Student: One lysine stands out on this target, a positive charge in a helix beside a largely hydrophobic patch. The protein is a DUF2922 domain-containing protein from Bacillota, possibly just one domain of it, and the binder is an antibody Fv.

The target sequence is: MNMPEIKATMVFERADGKKSTVSVSDADPAVTAAELNSAMDLILAKNVFAPDNNEFVKKISGKLISTTTQDFEMSV

The starting design is: VH: EVQLVESGGGLVQPGGSLRLSCAASGFTLSFYVTHWVRQAPGKGLEWVAYIFAAVDRIDYADSVKGRFTISADTSKNTAYLQMNSLRAEDTAVYYCSREVVDSFGFGYDFYWGQGTLVTVSS VL: DIQMTQSPSSLSASVGDRVTITCRASQAIGKYGAWYQQKPGKAPKLLIYAASNLASGVPSRFSGSGSGTDFTLTISSLQPEDFATYYCQSYYGSYTFGQGTKVEIK

A model of the two together, with the target as the first chain:
Amino acid sequence: MNMPEIKATMVFERADGKKSTVSVSDADPAVTAAELNSAMDLILAKNVFAPDNNEFVKKISGKLISTTTQDFEMSV
Amino acid sequence: EVQLVESGGGLVQPGGSLRLSCAASGFTLSFYVTHWVRQAPGKGLEWVAYIFAAVDRIDYADSVKGRFTISADTSKNTAYLQMNSLRAEDTAVYYCSREVVDSFGFGYDFYWGQGTLVTVSS
Amino acid sequence: DIQMTQSPSSLSASVGDRVTITCRASQAIGKYGAWYQQKPGKAPKLLIYAASNLASGVPSRFSGSGSGTDFTLTISSLQPEDFATYYCQSYYGSYTFGQGTKVEIK
């Protein structure tokens, strides 16, 4: 039995009106919507994705995607 | 509970290399800015580098550019500082820390680990 | 890079005294100034962020003020546990600490 793998996707609106998605793999299994919202606020506060003068200006949406993989050991 | 645990410090000769680890638990490291900050014995705090893994952003202090590399392994929830071409002035306690801020400025925190000692001496 | 010049480098004070520490940034950093307390053998502890906001769990005798280049940390009535070294920090674009102020018992 494997623990679920959590992927976060965070969608932002840019200053030019276009949308950008930021993805995080291997999120902590105990991750919450509040933690995701806080991460999005930090990204806006640091404005780290403005290399082309198209700063993120607001949060659009966030998702936590849970994937469970069950491996079976197959006998000969 | 939020924890940061630094490891990998030790004694190394000038010109040598060392890799420090910052193991995070209780939160997803990639969602935050992770810093390395150092303090030489009897001296003040000196910022070294940060990584914001969610957005692939890295920066270094001028004093370490070209010699140190910060990275993260998201599957291990751990940040690393690879230190090459070490010099006596790199002798310090190295702290990792987590920076959190919201867009309204209500929730700022610069949470620190316990530090790991690096001694560069012949 | 932003330089943070902290004053004084040390001071002696008695319990109950009002203590003021100042910090000047080499360029305007808006409200992105912070203050830390550090005791020997311990990691720094955040006191003030965004120039004037008290961090969680910090006693109300600590206060901060300033904007732009000039920042002040004030301890209104010094307590025995407040004898420590204090650092200002810019976190505007770059992350720079002042050289520290040691507050000692008189």

With each chain numbered sequentially, how do they meet?

Tutor: That lysine, target K46, forms a salt bridge with VH E99 and a hydrogen bond with VL Y95. VH CDR-H1 lies against the target around V24 to A39, while CDR-H2 reaches L42, I43, V48 and F49. Every structure and binding effect we discuss is computed, and none is measured.

Student: The first candidate is VH V55→T, in CDR-H2. How does it compare with the start, our reference?

Tutor: Predicted affinity falls. The valine rests against target V22, I43 and F49, whereas the threonine variant cannot be placed reliably. The two side chains are similar in shape, so the likely cost is putting a hydroxyl among nonpolar neighbours.

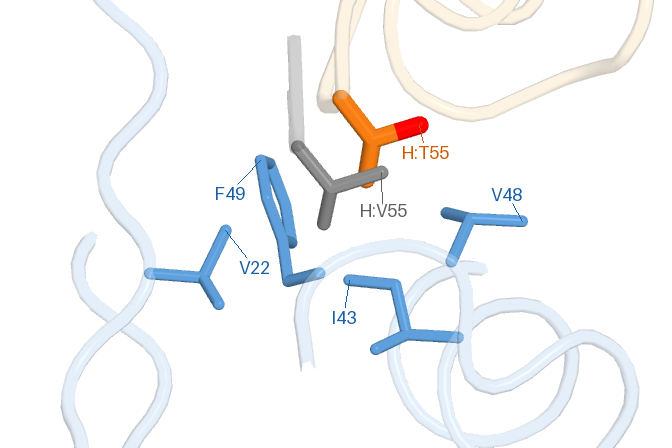
VH V55→T is shown with the old side chain in gray, the new one in orange, and target V22, I43, V48 and F49 in blue. These views use one predicted model apiece and draw its polar contacts as dashes; some don't hold up in repeat predictions, and the text doesn't count them.

Student: What about VH F31→I, in CDR-H1?

Tutor: It is expected to hurt. The phenylalanine spans target A8, V24, V31, E35, L36 and A39, and with isoleucine the model finds no dependable arrangement. Isoleucine is hydrophobic too, but probably cannot fill the space as a broad ring does.

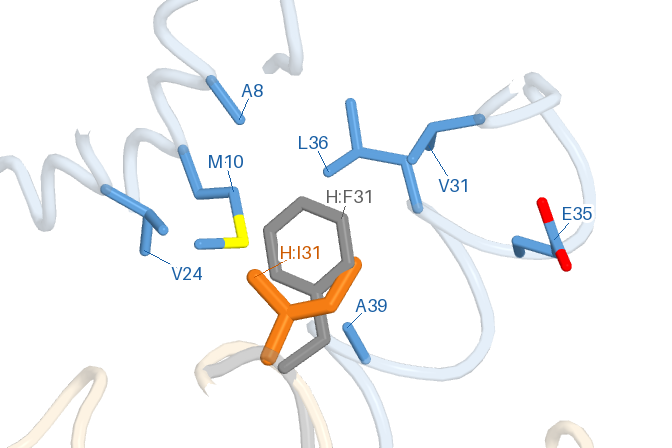
VH F31→I appears among target A8, M10, V24, V31, E35, L36 and A39.

Student: And VL Y91→W, in CDR-L3?

Tutor: Computed binding is essentially unchanged, so the reference stays. The tyrosine has no consistent contact, while the larger tryptophan reaches target F49, and the backbone of VH V101 gains a hydrogen bond to target S38. Added contacts need not add up to a gain.

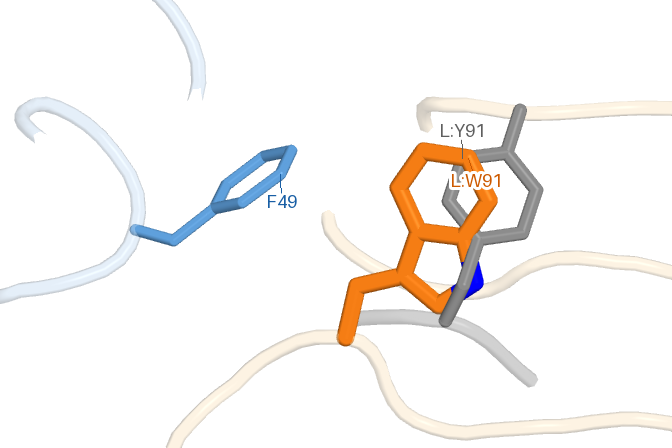
VL Y91→W is drawn with target F49.

Student: Next is VH V33→A, in CDR-H1.

Tutor: Predicted affinity rises sharply, and this becomes the reference. The valine only grazes target L42, yet the smaller alanine sits against it. Elsewhere, VH F31 loses touch with target V24. My inference is that trimming the side chain lets the helix settle more comfortably against the antibody.

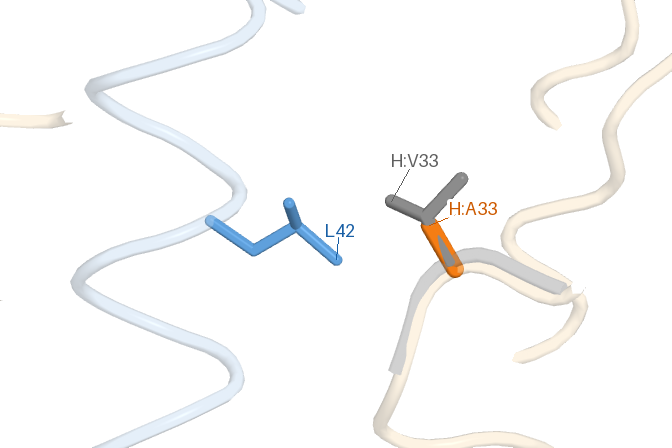
VH V33→A is shown with target L42, the old binder laid onto the new pose.

Student: With A33 in place, what does VH F52→S do in CDR-H2?

Tutor: That candidate is far less likely to bind, by the model. The ring covers target A39, L42, I43 and V48, and the serine variant has no trustworthy pose. A short, polar side chain presumably leaves this hydrophobic face uncovered.

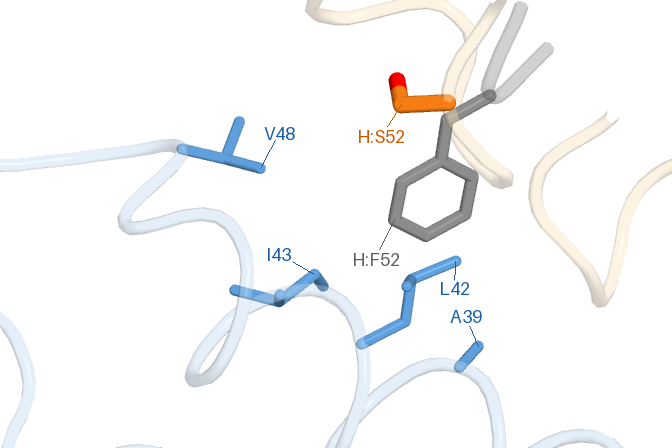
VH F52→S is shown with target A39, L42, I43 and V48, the variant laid onto the earlier design's pose.

Student: How does VH S30→Q fare, in CDR-H1?

Tutor: It is superior by the score and becomes the reference. Serine holds no steady contact here, but glutamine hydrogen-bonds to the backbone of target D26 and D28 and leans on A27. Its length and amide seem to suit this loop. VH T28 also gains target A30 and E35, and VH F31 regains V24, while VH Y32 and A54 lose S38 and V24 respectively.

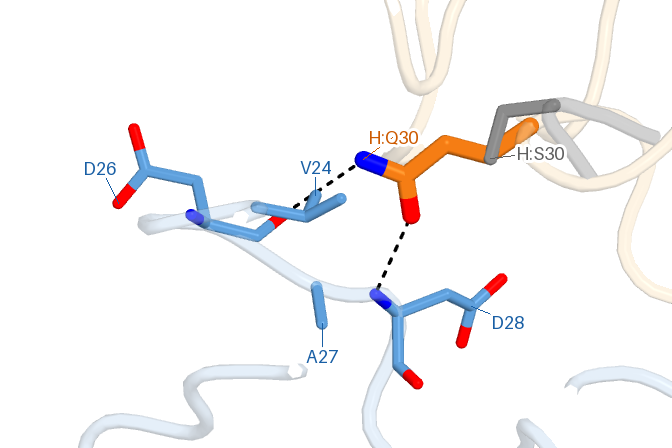
VH S30→Q appears beside target V24, D26, A27 and D28.

Student: Then comes VH Q30→R/R57→Q, spanning CDR-H1 and CDR-H2.

Tutor: Computed binding goes down. Arginine at 30 touches target V24 and bonds to the backbone of S25 and D26, giving up A27 and D28. VH T28 loses target D28, A30 and E35, though VH Y32 recovers S38. At 57, a glancing contact with target F49 gives way to packing on K46. A shifted grip on the loop may be responsible, but the two mutations cannot be separated.

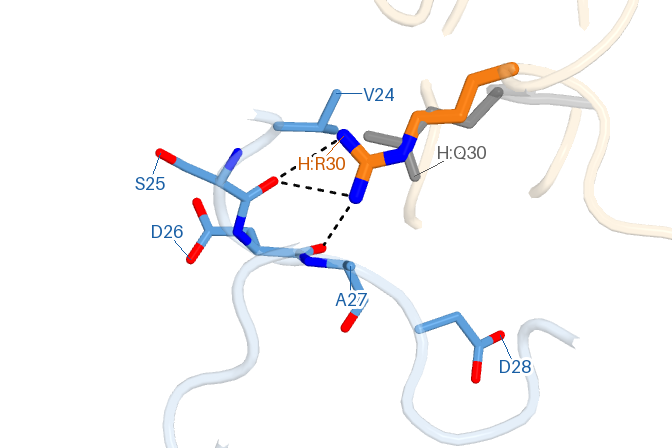
VH Q30→R is drawn with target V24, S25, D26, A27 and D28.

Student: What happens with VL Y92→F, in CDR-L3?

Tutor: It is about level with the reference by the score and is not kept. Neither ring engages the target steadily, so the hydroxyl seems dispensable. VH Q30 loses its contact with target A27, with no evident cost.

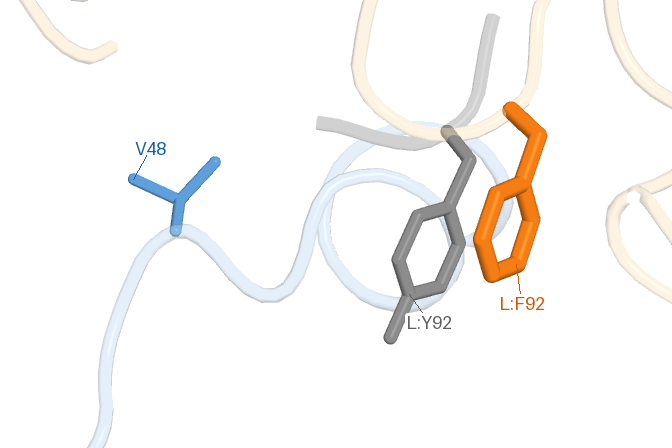
VL Y92→F is shown with target V48.

Student: And VH F27→L/F31→M, both in CDR-H1?

Tutor: The pair is expected to hurt. Position 27 just brushes target E35 either way. Methionine at 31 keeps target V31 and A39 but loses A8, V24, A27 and L36. Together with the isoleucine result, that suggests the ring matters, although L27 may share the blame.

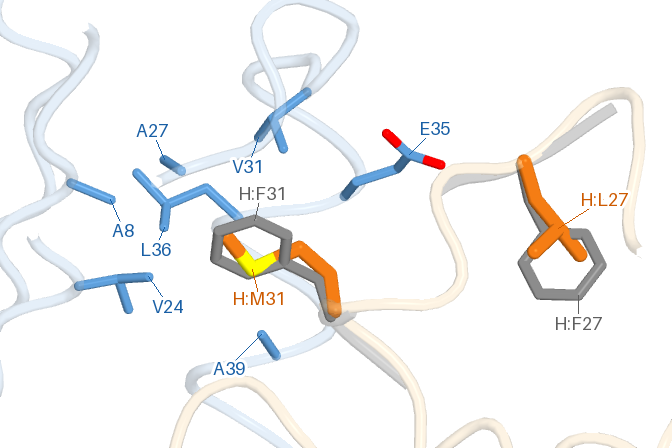
VH F27→L/F31→M appears among target A8, V24, A27, V31, E35, L36 and A39.

Student: What does VH F52→M do?

Tutor: Predicted affinity holds about steady, and F52 stays. Methionine keeps target L42 and I43 and trades A39 for K46 and V48. Since serine does so poorly here, this position seems to need hydrophobic bulk, aromatic or not.

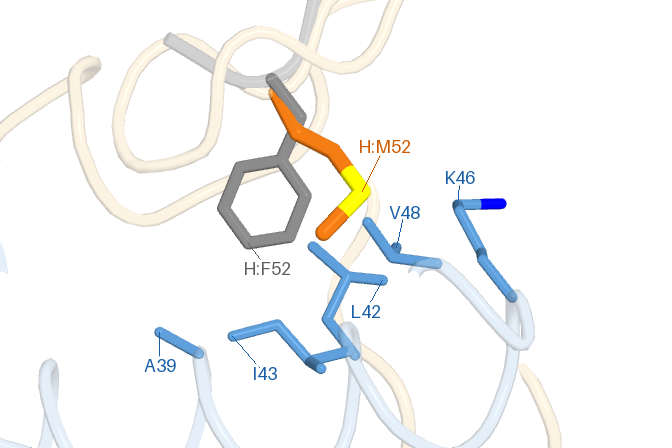
VH F52→M is drawn with target A39, L42, I43, K46 and V48.

Student: Nearby in CDR-H2, what about VH A54→H?

Tutor: Computed binding goes down steeply. Alanine scarcely meets target V24, while histidine presses on V24 and A39, and VH F52 gains V48. However, VH T28 loses target V31, VH F31 loses L36, and VH Y32 loses its hydrogen bond to E35. The bulkier, more polar ring probably nudges CDR-H1 out of its seat.

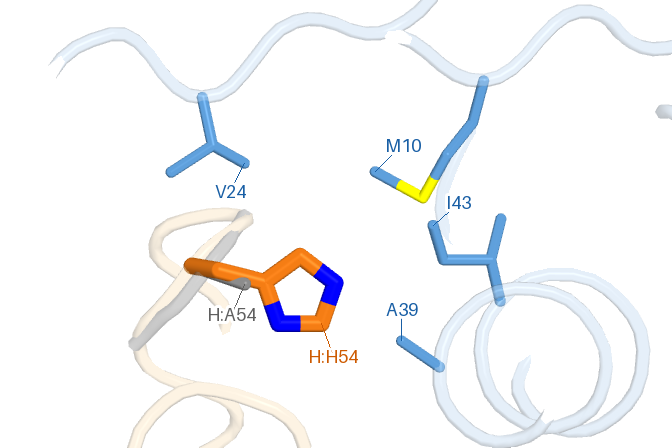
VH A54→H is shown among target M10, V24, A39 and I43.

Student: How about VH Q30→S/F106→L, in CDR-H1 and CDR-H3?

Tutor: It is far inferior by the score. Serine gives up the backbone bonds to target D26 and D28 and the contact with A27. VH T28 loses target A30 and E35, and VH Y32 loses its bond to E35. Neither residue at 106 makes a lasting contact. Undoing the glutamine is the likelier cause, though L106 could contribute indirectly.

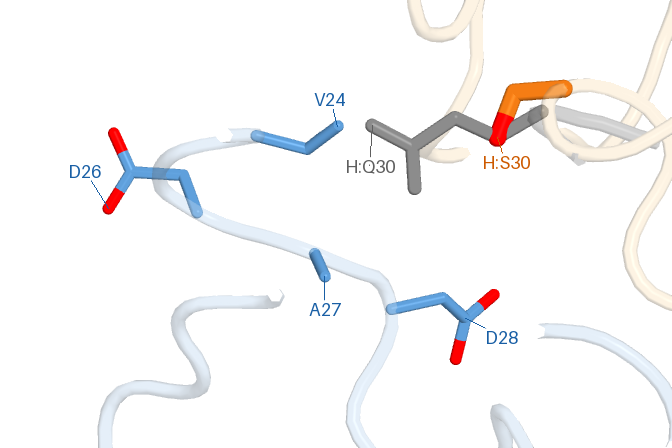
VH Q30→S appears beside target V24, D26, A27 and D28.

Student: And VH R57→L/F110→L, in CDR-H2 and CDR-H3?

Tutor: This candidate is more likely to bind, by the model, and both mutations enter the reference. Arginine at 57 only skims target F49, whereas leucine lies against K46 and V48. Position 110 has no stable contact before or after, and VH Y32 loses its hydrogen bond to target E35. Leucine plausibly suits the valine and the lysine's hydrocarbon stem while removing a nearby positive charge. Still, neither mutation is tested alone, and Q57 also reaches K46 in a candidate that scores lower.

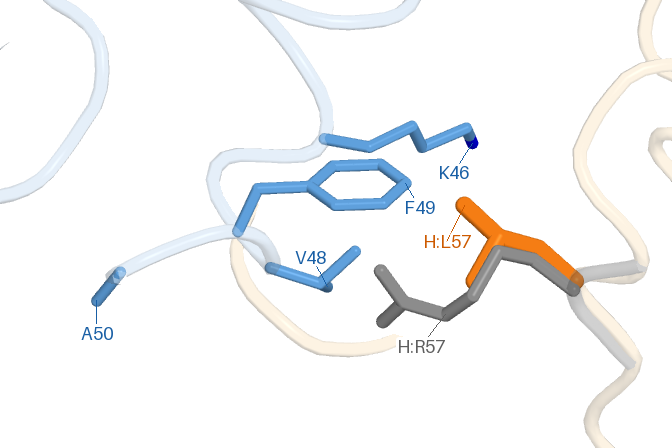
VH R57→L is drawn with target K46, V48, F49 and A50.

Student: What does VH Q30→Y do?

Tutor: Predicted affinity falls a long way. Glutamine bonds to the backbone of target D26 and D28, and with tyrosine the complex has no convincing pose. A large, stiff ring probably cannot reproduce the fit of the flexible amide.

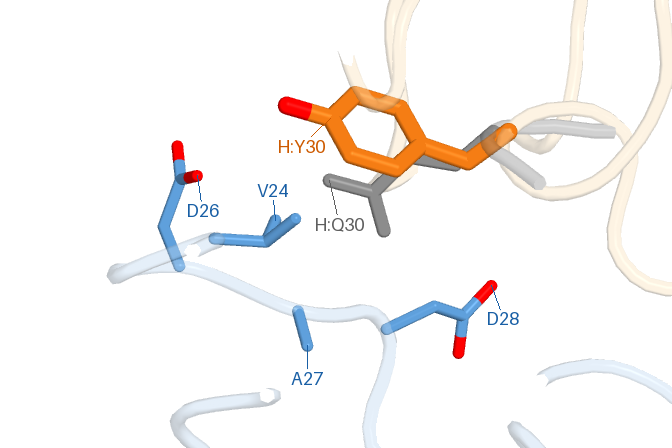
VH Q30→Y is shown with target V24, D26, A27 and D28, the variant laid onto the earlier design's pose.

Student: And VH F106→L/G107→R, both in CDR-H3?

Tutor: Computed binding hardly moves, so the pair is not kept. Position 106 again makes no steady contact. Unlike glycine, arginine at 107 reaches target L42 and A45, but it puts a positive charge near K46, and VH L57 loses its contact with that lysine. The gains and costs may cancel.

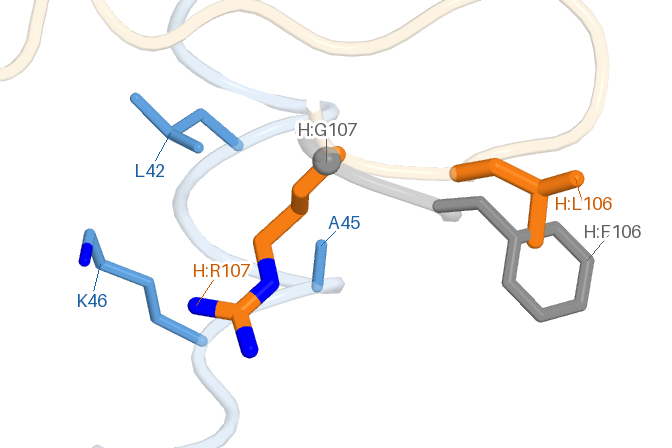
VH F106→L/G107→R appears with target L42, A45 and K46.

Student: Which design comes out best overall?

Tutor: The one carrying VH S30→Q/V33→A/R57→L/F110→L, with VL unchanged. It is far superior to the start by the score, and its interface is predicted with confidence.

Its sequence is: VH: EVQLVESGGGLVQPGGSLRLSCAASGFTLQFYATHWVRQAPGKGLEWVAYIFAAVDLIDYADSVKGRFTISADTSKNTAYLQMNSLRAEDTAVYYCSREVVDSFGFGYDLYWGQGTLVTVSS VL: DIQMTQSPSSLSASVGDRVTITCRASQAIGKYGAWYQQKPGKAPKLLIYAASNLASGVPSRFSGSGSGTDFTLTISSLQPEDFATYYCQSYYGSYTFGQGTKVEIK

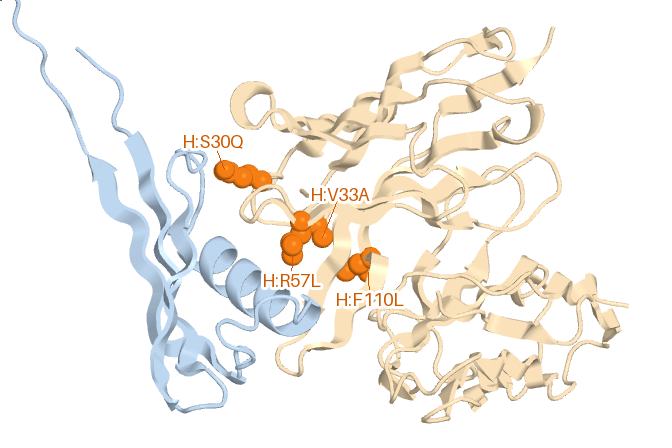
The whole final complex is shown with the target in pale blue, the binder in pale orange, and side chains that differ from the start as orange spheres.

Student: So what does this target want from a binder?

Tutor: The predictions favor well-fitted hydrophobic contacts, mostly from VH. They favor phenylalanine at VH 31 against target A8, V24, V31, L36 and A39, a large nonpolar residue at VH 52 over L42 and I43, and valine at VH 55 by I43 and F49. Alanine is preferred at VH 33 and 54. Leucine at VH 57 appears to suit target K46 and V48, though its evidence is shared with VH L110.

At the polar edges, they favor glutamine at VH 30 for the backbone of target D26 and D28. The best design also pairs VH T28 with target E35, and VH E99 and VL Y95 with K46, though no mutation tests those positions.

They argue against small polar residues at VH 52 or 55, losing the ring at VH 31, crowding VH 54, and replacing the glutamine at VH 30. Extra contacts from VL 91 or VH 107 bring no predicted gain in these candidates.